The site on phage tail assembly chaperone G from Enterococcus poses a problem of mixed chemistry. Its helices carry oily and aromatic side chains among many glutamates and glutamines, so an antibody must cover greasy surface while accommodating the polar groups beside it. Every structure and outcome here comes from computation, and none has been measured in the laboratory.

Target: MIELQLKLDGKKKIFKANKVNPKTMRNLIVFYEKFEKEEYSELEALDAMIMIAVDIFKNPLLDFDAILEGFDSFEEMMQALEQVMVQIQEIESDGKKSKTGKK

Starting antibody Fv: VH: EVQLQQPGPVLVKPGASVRMSCKASGYTFTSYYMNWVKQSHGKSLEWIGIINTNNGKTKYNQKFKGKATLTVDTSSSTAYMELNSLTSEDSAVYYCTRPPLLNIFKGSRDYWGQGTSVTVSS VL: DVVLTQTPLSLPVNIGDQASISCKSTKSDDNFFDKLFFDWYLQKPGQSPQLLIYLLKRRYSGVPDRFSGSGSGTDFTLKISRVEAEDLGVYYCFQRIGSYTFGSGTKLEIK

Folding the sequences together gives this model.
Amino acid sequence: MIELQLKLDGKKKIFKANKVNPKTMRNLIVFYEKFEKEEYSELEALDAMIMIAVDIFKNPLLDFDAILEGFDSFEEMMQALEQVMVQIQEIESDGKKSKTGKK
Amino acid sequence: EVQLQQPGPVLVKPGASVRMSCKASGYTFTSYYMNWVKQSHGKSLEWIGIINTNNGKTKYNQKFKGKATLTVDTSSSTAYMELNSLTSEDSAVYYCTRPPLLNIFKGSRDYWGQGTSVTVSS
Amino acid sequence: DVVLTQTPLSLPVNIGDQASISCKSTKSDDNFFDKLFFDWYLQKPGQSPQLLIYLLKRRYSGVPDRFSGSGSGTDFTLKISRVEAEDLGVYYCFQRIGSYTFGSGTKLEIK
């Protein structure tokens, strides 16, 4: 389960996803390759992380500005976005275990 | 200033349970996962488990399933670990730790408690 | 069930030497994220472990540039280009995300 909690219209809102589509995986790999090569400014890295979150939840209420406006601090926003990226990777790792078909 | 405060040494008898705390201060407790690590005397580190401090969801090392239970109290910004059915093999130092996730903006720091020494006396 | 095997278990050195520590993972599947989430810790005597390297090769804040991390496939390496007295202690590799496993440890000590 991938979750993101933020404030939307003054109320706590939780967005959930339990599948990772190939586009999101590609974008995550591209992000990490650029990050490893130090090809991002801080702002570029932030924008890329926001777009990964927008892409994974595919919810019209969760757009770029909703994420930027949905947290009490920059640090809390960054931590939430990093948690989303980690959760995507955890689902991919668990999915490999299911692919073996054994129990 | 971020701190993870753990209690001092504990001496317990075999078969008993122990519950140890990790009190967090200096940051928003529910924004970060909490990890627990075991270090037996003269031995390597072992990851016990992780807890999402916002929703209480846990993941355990298979070795510690049924042995360790991780919980949180968000009102006191405190994580807990309970170890049951103690044996001499459970004698160790137990750390709580808050590693950075990705540390993209280099402001996120690695924090470790000072450790709680548990001695199981037979 | 992933095991991280470090070699050597003990590495005696002189101050000023280059040191190299190996960590091998038993994970057989090639996964981009598995190799990326690879960390190195140093535990000095009487202290809690401290993070040195995260995300395979990124130095943690305050870690000197004489420390470098690298990896390919299931093989990962920490190098110290010139050992100083403050570098002595036990080094652990750690693979997080998916496995959460520490390596067996390598003690760096004076020859």

Residues are numbered sequentially along each chain, not by an antibody scheme.

## Candidate 1

Q: Heavy-chain Thr28 hydrogen-bonds to target Glu76, and Leu101, in CDR-H3, packs against target Glu82 and Gln83. What happens on changing threonine 28 to tyrosine and leucine 101 to threonine?

A: The candidate ranks worse than the start. Tyr28 only grazes target Ser73, and Thr101 hardly reaches Glu82. Lost hydrogen bonding and lost packing could each be responsible.

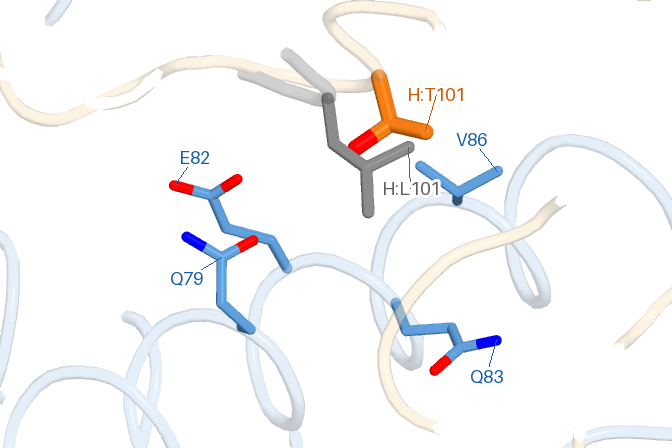
Heavy-chain leucine 101 to threonine near target Glu82 and Gln83, with the old side chain gray, the new one orange and target residues blue. Dashes in these pictures mark polar contacts in a single prediction; the text follows the consensus of the predictions, so the two can differ.

## Candidate 2

Q: In CDR-L2, light-chain Arg58 lies against target Phe35 and hydrogen-bonds to its backbone. What does changing arginine 58 to glutamate do?

A: It ranks worse, and the complex cannot be placed with confidence. Glutamate cannot donate that hydrogen bond, and target Glu36 and Glu38 may repel it.

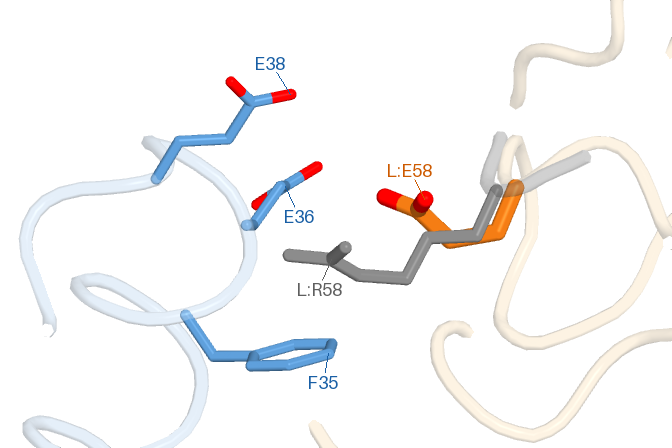
Light-chain arginine 58 to glutamate, with target Phe35, Glu36 and Glu38.

## Candidate 3

Q: Heavy-chain Ile104 packs against target Phe31, Phe35, Met49 and Glu82, and its backbone hydrogen-bonds to Glu82. How does changing isoleucine 104 to valine fare?

A: This ranks worse, with no reliable binding geometry. Valine is a carbon shorter and may fill the hydrophobic pocket less well, though no contacts are available to confirm it.

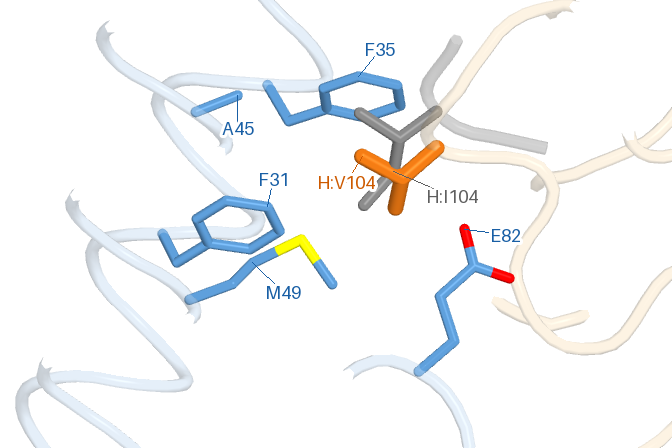
Heavy-chain isoleucine 104 to valine, with target Phe31, Phe35 and Met49.

## Candidate 4

Q: In CDR-L1, light-chain Phe33 covers target Met25, Leu28, Ile29, Tyr32 and Gln89, while Leu36 also touches that tyrosine. What follows from changing phenylalanine 33 to arginine and leucine 36 to aspartate?

A: The pair ranks far worse, and the docking becomes uncertain. Charged groups shed water reluctantly, which probably makes them poor partners for this largely oily patch.

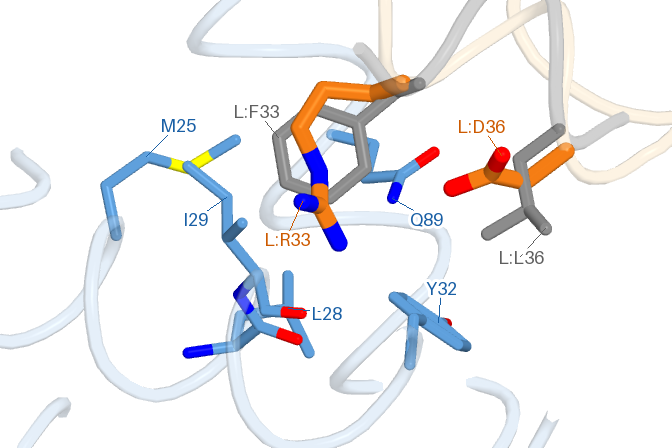
Light-chain phenylalanine 33 to arginine and leucine 36 to aspartate, with target Met25, Ile29 and Tyr32.

## Candidate 5

Q: Light-chain Phe33 covers that same patch, while Asp30 has no lasting target contact. What about changing aspartate 30 to valine and phenylalanine 33 to tyrosine?

A: The candidate ranks better, and both changes carry forward. Tyr33 keeps an aromatic ring against target Met25, Ile29, Tyr32 and Gln89, Val30 brushes target Lys96, and light-chain Leu36 gains packing on target Glu36. Removing an acid near an acidic target may help, as may the added hydroxyl, but their effects cannot be separated.

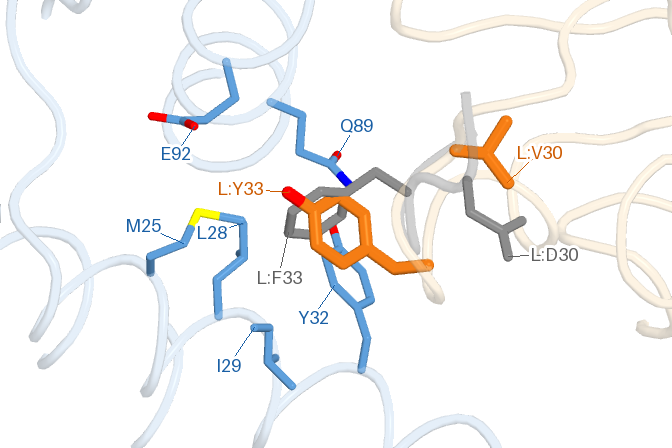
Light-chain phenylalanine 33 to tyrosine and aspartate 30 to valine, with target Met25, Ile29, Tyr32 and Gln89.

## Candidate 6

Q: The backbone of heavy-chain Ser31 hydrogen-bonds to target Gln79 and Gln83, and Phe105 packs against target Glu42, Leu46, Phe74 and Met78. Where does changing serine 31 to tyrosine and phenylalanine 105 to tyrosine lead?

A: To a design that ranks better, so both are kept. Tyr31 rests on target Glu75 and Glu76. Tyr105 packs against Phe74, Glu75 and Met78, and its backbone hydrogen-bonds to Glu82. Tyrosine's ring and polar tip plausibly suit this mixed surface, though neither change can claim the credit alone.

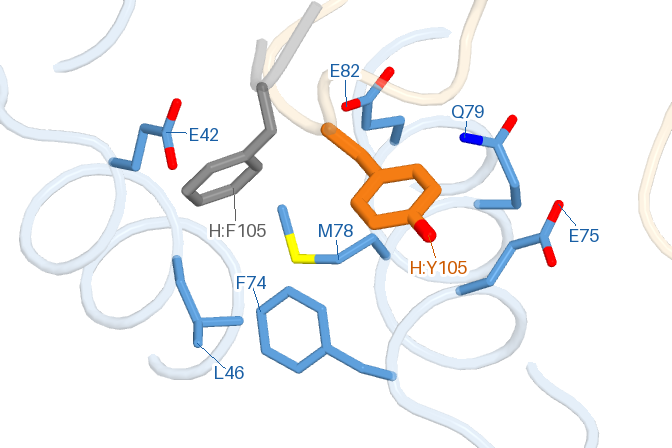
Heavy-chain phenylalanine 105 to tyrosine, with target Phe74, Glu75, Met78 and Glu82.

## Candidate 7

Q: Heavy-chain Tyr32, in CDR-H1, hydrogen-bonds to target Glu75 and packs against Glu75 and Gln79. What is the effect of changing tyrosine 32 to phenylalanine?

A: It ranks worse than the best design so far. The ring keeps its packing, but the hydrogen bond goes. Although contacts also shift elsewhere, the missing hydroxyl is the likeliest cause.

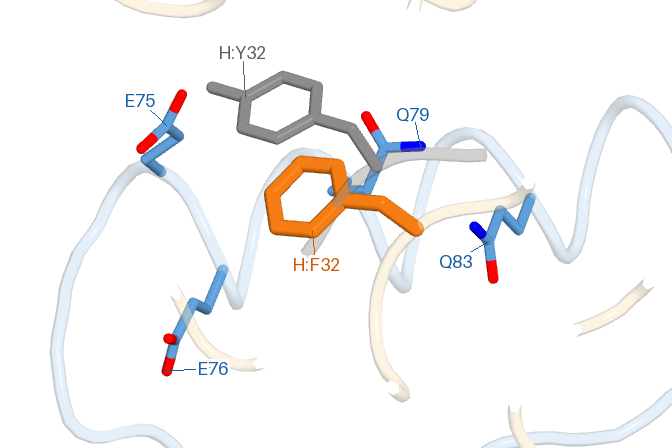
Heavy-chain tyrosine 32 to phenylalanine, with target Glu75 and Gln79.

## Candidate 8

Q: Light-chain Arg58 still meets target Phe35 through packing and a hydrogen bond to its backbone. How does changing arginine 58 to asparagine compare?

A: The result ranks worse. Asn58 makes only glancing contact with Phe35. Like the earlier glutamate, it lacks arginine's reach and positive charge, either of which may matter here.

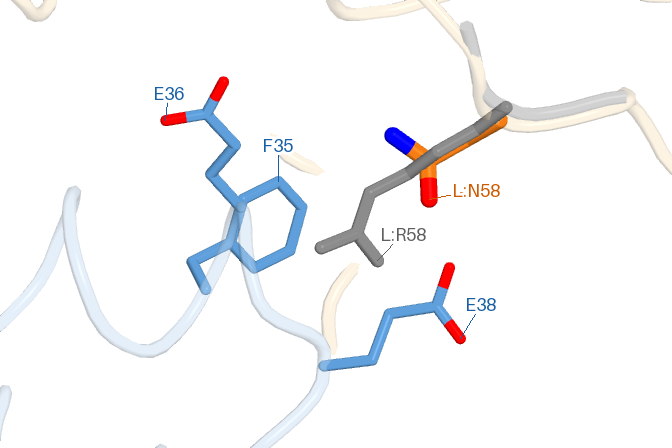
Light-chain arginine 58 to asparagine, with target Phe35 and Glu36.

## Candidate 9

Q: Light-chain Lys27 just brushes target Ser93, and light-chain Lys57 does the same to target Glu36. What comes of changing lysine 27 to threonine and lysine 57 to histidine?

A: Together they rank worse. Thr27 has no persistent contact, while His57 now packs against Glu36. These contacts explain little, but losing positive charge near an acidic target may be costly.

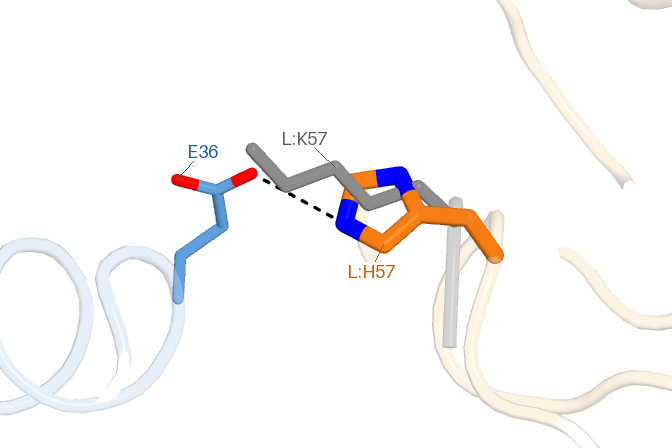
Light-chain lysine 57 to histidine, with target Glu36.

## Candidate 10

Q: Light-chain Phe32 lies on target Ile29 and Glu33, and Tyr100, in CDR-L3, hydrogen-bonds to target Glu90. What if we change phenylalanine 32 to lysine and tyrosine 100 to arginine?

A: This candidate ranks far worse. Yet both new residues form salt bridges, Lys32 with Glu33 and Arg100 with Glu90. Such pairs compete with water and probably fail to repay the lost rings. Heavy-chain Tyr105 also loses its backbone bond to target Glu82.

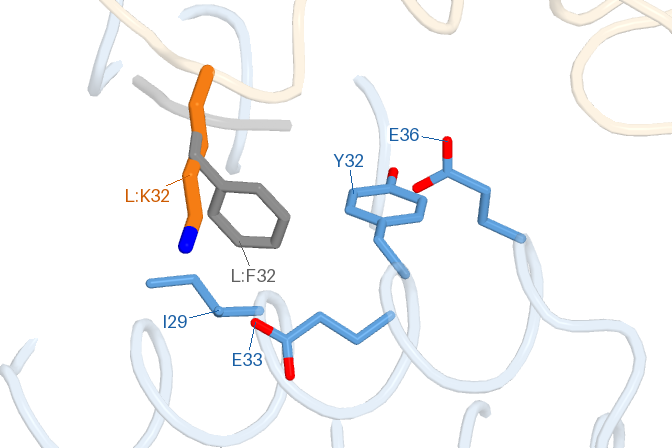
Light-chain phenylalanine 32 to lysine, with target Ile29 and Glu33.

## Candidate 11

Q: Light-chain Leu55, in CDR-L2, sits against target Phe35. What does changing leucine 55 to valine bring?

A: It ranks worse. Val55 still packs against Phe35, so the local contacts give no clear explanation. The shorter side chain may fit less snugly.

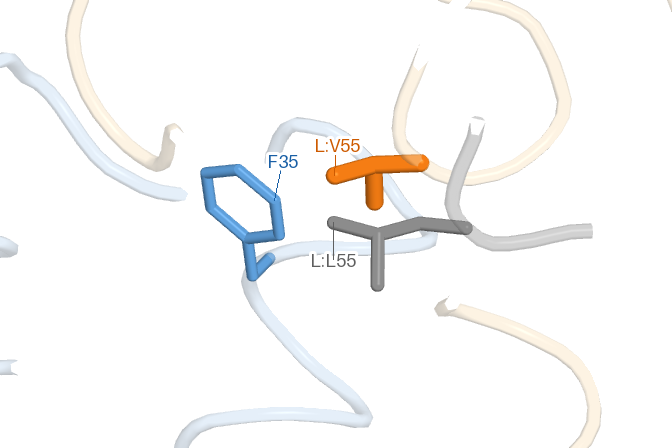
Light-chain leucine 55 to valine, with target Phe35.

## Candidate 12

Q: Heavy-chain Tyr31 rests on target Glu75 and Glu76. Heavy-chain Ile104 now packs against target Phe35, Ala45, Met49 and Met78, with its backbone bonded to Glu82. What happens on changing tyrosine 31 to aspartate and isoleucine 104 to proline?

A: The design ranks far worse, and no trustworthy arrangement emerges. Aspartate would bring negative charge toward glutamates, and proline has no backbone NH to offer Glu82. Either could be to blame.

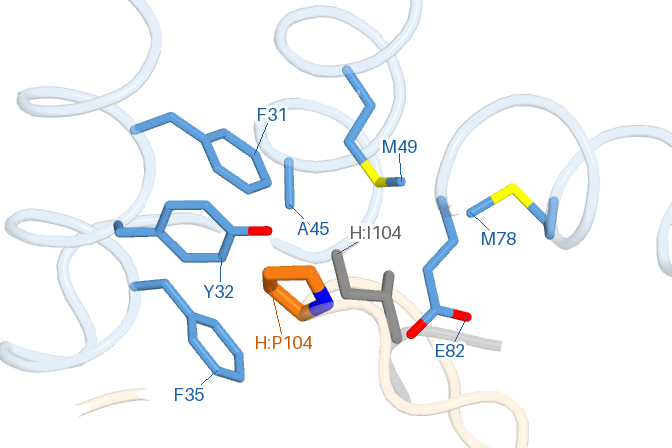
Heavy-chain isoleucine 104 to proline, with target Phe35, Met49 and Glu82.

## Candidate 13

Q: Heavy-chain Leu102 packs against target Phe31, Glu82 and Met85, with a backbone bond to Glu82. Light-chain Tyr33 covers target Met25, Leu28, Ile29, Tyr32 and Gln89. How does changing leucine 102 to arginine and tyrosine 33 to phenylalanine turn out?

A: Far worse is how this pair ranks. Phe33 touches the same residues as the tyrosine, whereas Arg102 keeps only the backbone bond. Suspicion falls mainly on the lost leucine packing, though that change is not tested alone.

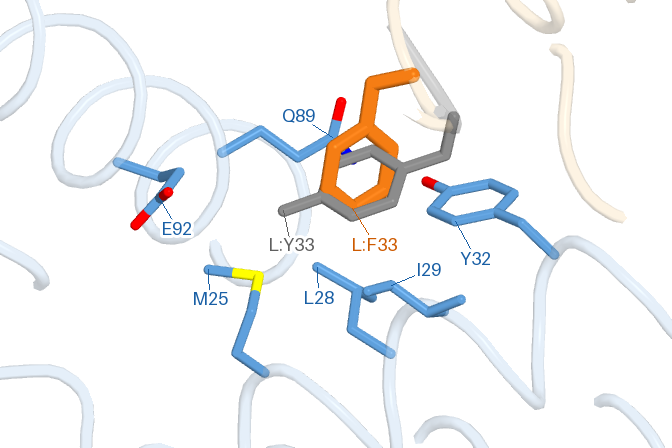
Light-chain tyrosine 33 to phenylalanine, with target Met25, Leu28, Ile29 and Tyr32.

## Candidate 14

Q: Light-chain Asp34, in CDR-L1, hydrogen-bonds to target Gln89 and Ser93. What about changing aspartate 34 to tyrosine?

A: The change ranks worse. Tyr34 bonds to the backbone of Gln89 and packs against Ser93 instead of bonding to it. A compact hydrogen-bond acceptor may suit this polar spot better than a bulky ring.

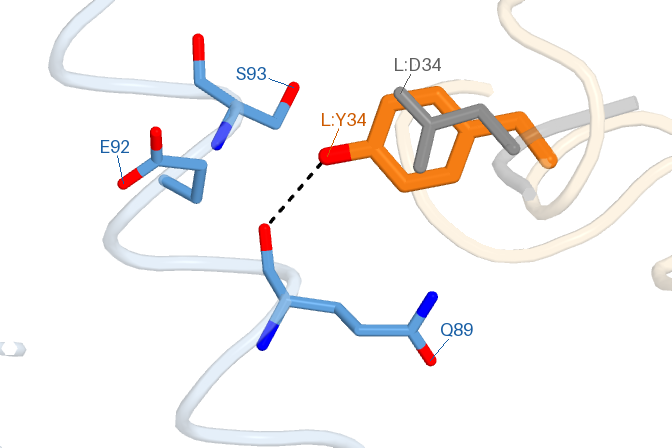
Light-chain aspartate 34 to tyrosine, with target Gln89 and Ser93.

## Candidate 15

Q: Heavy-chain Asn103, in CDR-H3, hydrogen-bonds to target Glu82 through its backbone. What follows from changing asparagine 103 to glycine?

A: This ranks better and becomes the best design so far. Gly103 keeps the bond, which needs no side chain. Heavy-chain Thr28 regains its bond to target Glu76, and Tyr31 trades target Glu75 for Phe71 and Gln79. Glycine's backbone freedom may let the loop settle more comfortably around Glu82.

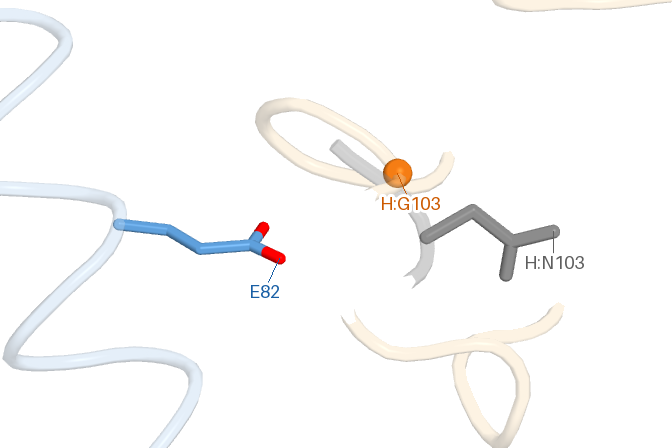
Heavy-chain asparagine 103 to glycine, with target Glu82.

## Candidate 16

Q: Heavy-chain Thr30 makes a backbone bond to target Gln83. Heavy-chain Tyr105 packs against target Phe74, Glu75 and Met78, with a backbone bond to Glu82. How does changing threonine 30 to serine and tyrosine 105 to threonine fare?

A: The candidate ranks far worse. Ser30 drops out of regular contact, and Thr105 retains only Met78. Threonine probably cannot span the surface that the ring covers, though the serine may add to the loss.

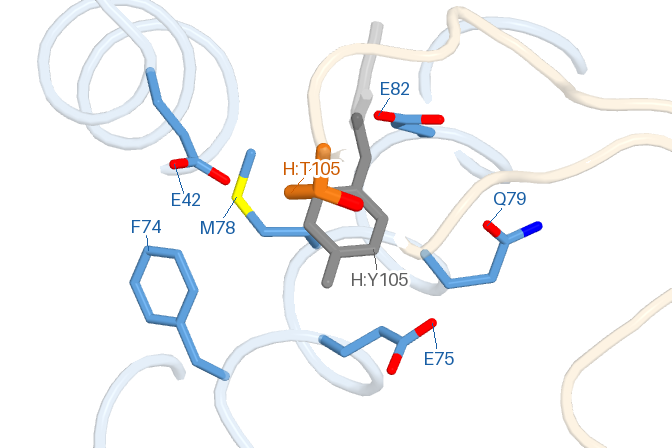
Heavy-chain tyrosine 105 to threonine, with target Phe74, Glu75 and Met78.

## Candidate 17

Q: Heavy-chain Ile104 sits among target Phe31, Phe35 and Met49, its backbone bonded to Glu82, and light-chain Phe37 packs against target Tyr32 and Gln89. What comes of changing isoleucine 104 to valine and phenylalanine 37 to glutamine?

A: They rank worse. Val104 keeps the pocket contacts and backbone bond, and also touches Met78, while Gln37 holds no consistent contact. The lost ring is a plausible cause, but valine also ranks worse alone in candidate 3, so both may contribute.

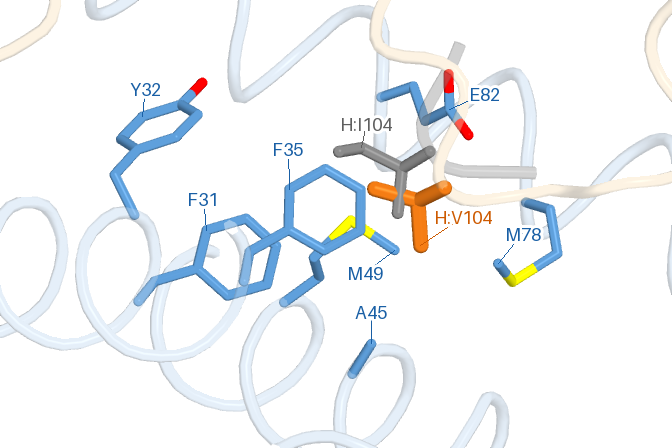
Heavy-chain isoleucine 104 to valine, with target Phe31, Phe35, Met49 and Met78.

## Candidate 18

Q: Heavy-chain Ser108 hydrogen-bonds to target Gln79, and light-chain Arg58 packs against target Phe35. What is the effect of changing serine 108 to aspartate and arginine 58 to lysine?

A: The pair ranks about the same and is not carried forward. Lys58 preserves the packing and positive charge. Asp108 sits near the like charge of target Glu82, and heavy-chain Gly103 loses its bond to that glutamate. A new salt bridge from heavy-chain Lys57 to target Glu3 may offset this.

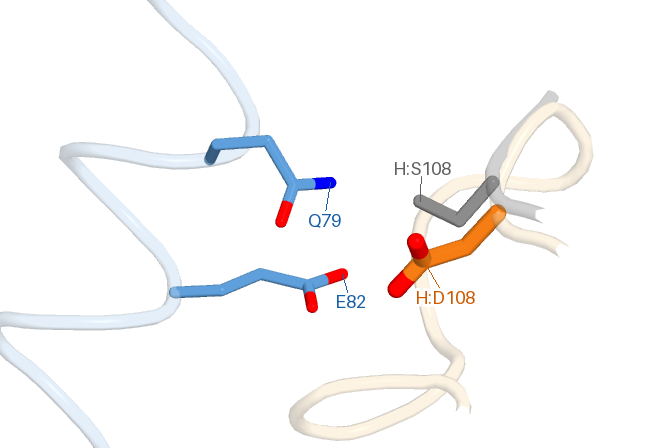
Heavy-chain serine 108 to aspartate, with target Gln79 and Glu82.

## The resulting design

Candidate 15 is the best overall, ranking far better than the start with a confidently predicted interface. It carries heavy-chain Tyr31, Gly103 and Tyr105, and light-chain Val30 and Tyr33.

Final sequence: VH: EVQLQQPGPVLVKPGASVRMSCKASGYTFTYYYMNWVKQSHGKSLEWIGIINTNNGKTKYNQKFKGKATLTVDTSSSTAYMELNSLTSEDSAVYYCTRPPLLGIYKGSRDYWGQGTSVTVSS VL: DVVLTQTPLSLPVNIGDQASISCKSTKSDVNFYDKLFFDWYLQKPGQSPQLLIYLLKRRYSGVPDRFSGSGSGTDFTLKISRVEAEDLGVYYCFQRIGSYTFGSGTKLEIK

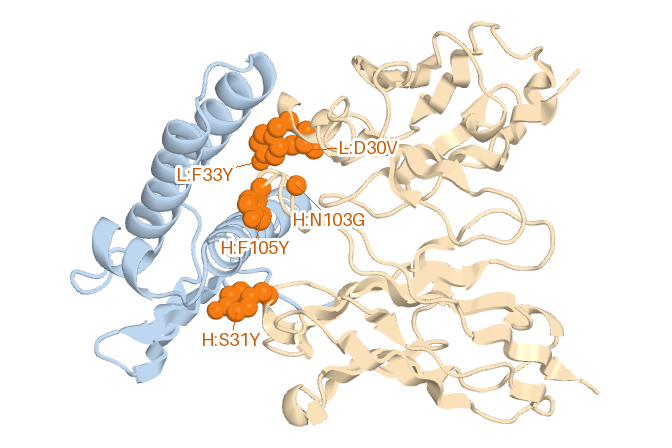
The final complex, with the target pale blue, the antibody pale orange and side chains that differ from the start as orange spheres.

## What this target wants

The predictions favor a hydrophobic CDR-H3 whose backbone, from heavy-chain positions 102 to 105, hydrogen-bonds to target Glu82. Preferred side chains are leucine at 101 and 102, glycine at 103, isoleucine at 104 against target Phe31, Phe35 and Met49, and tyrosine at 105 over target Phe74 and Met78. In CDR-H1, they favor tyrosine at 31 and 32, the latter offering its hydroxyl to target Glu75.

On the light chain, they favor aromatic rings at 32, 33 and 37 around target Ile29 and Tyr32, and a compact polar residue at 34. Target Phe35 appears best served by leucine at light-chain 55 and a long, positive side chain at 58. Several of these preferences rest on paired changes and are less certain.

The predictions argue against shrinking the packing residues, putting proline at heavy-chain 104, or placing an acid at light-chain 58. They also disfavor trading rings or leucines for charges, even where a salt bridge forms with one of this target's many glutamates.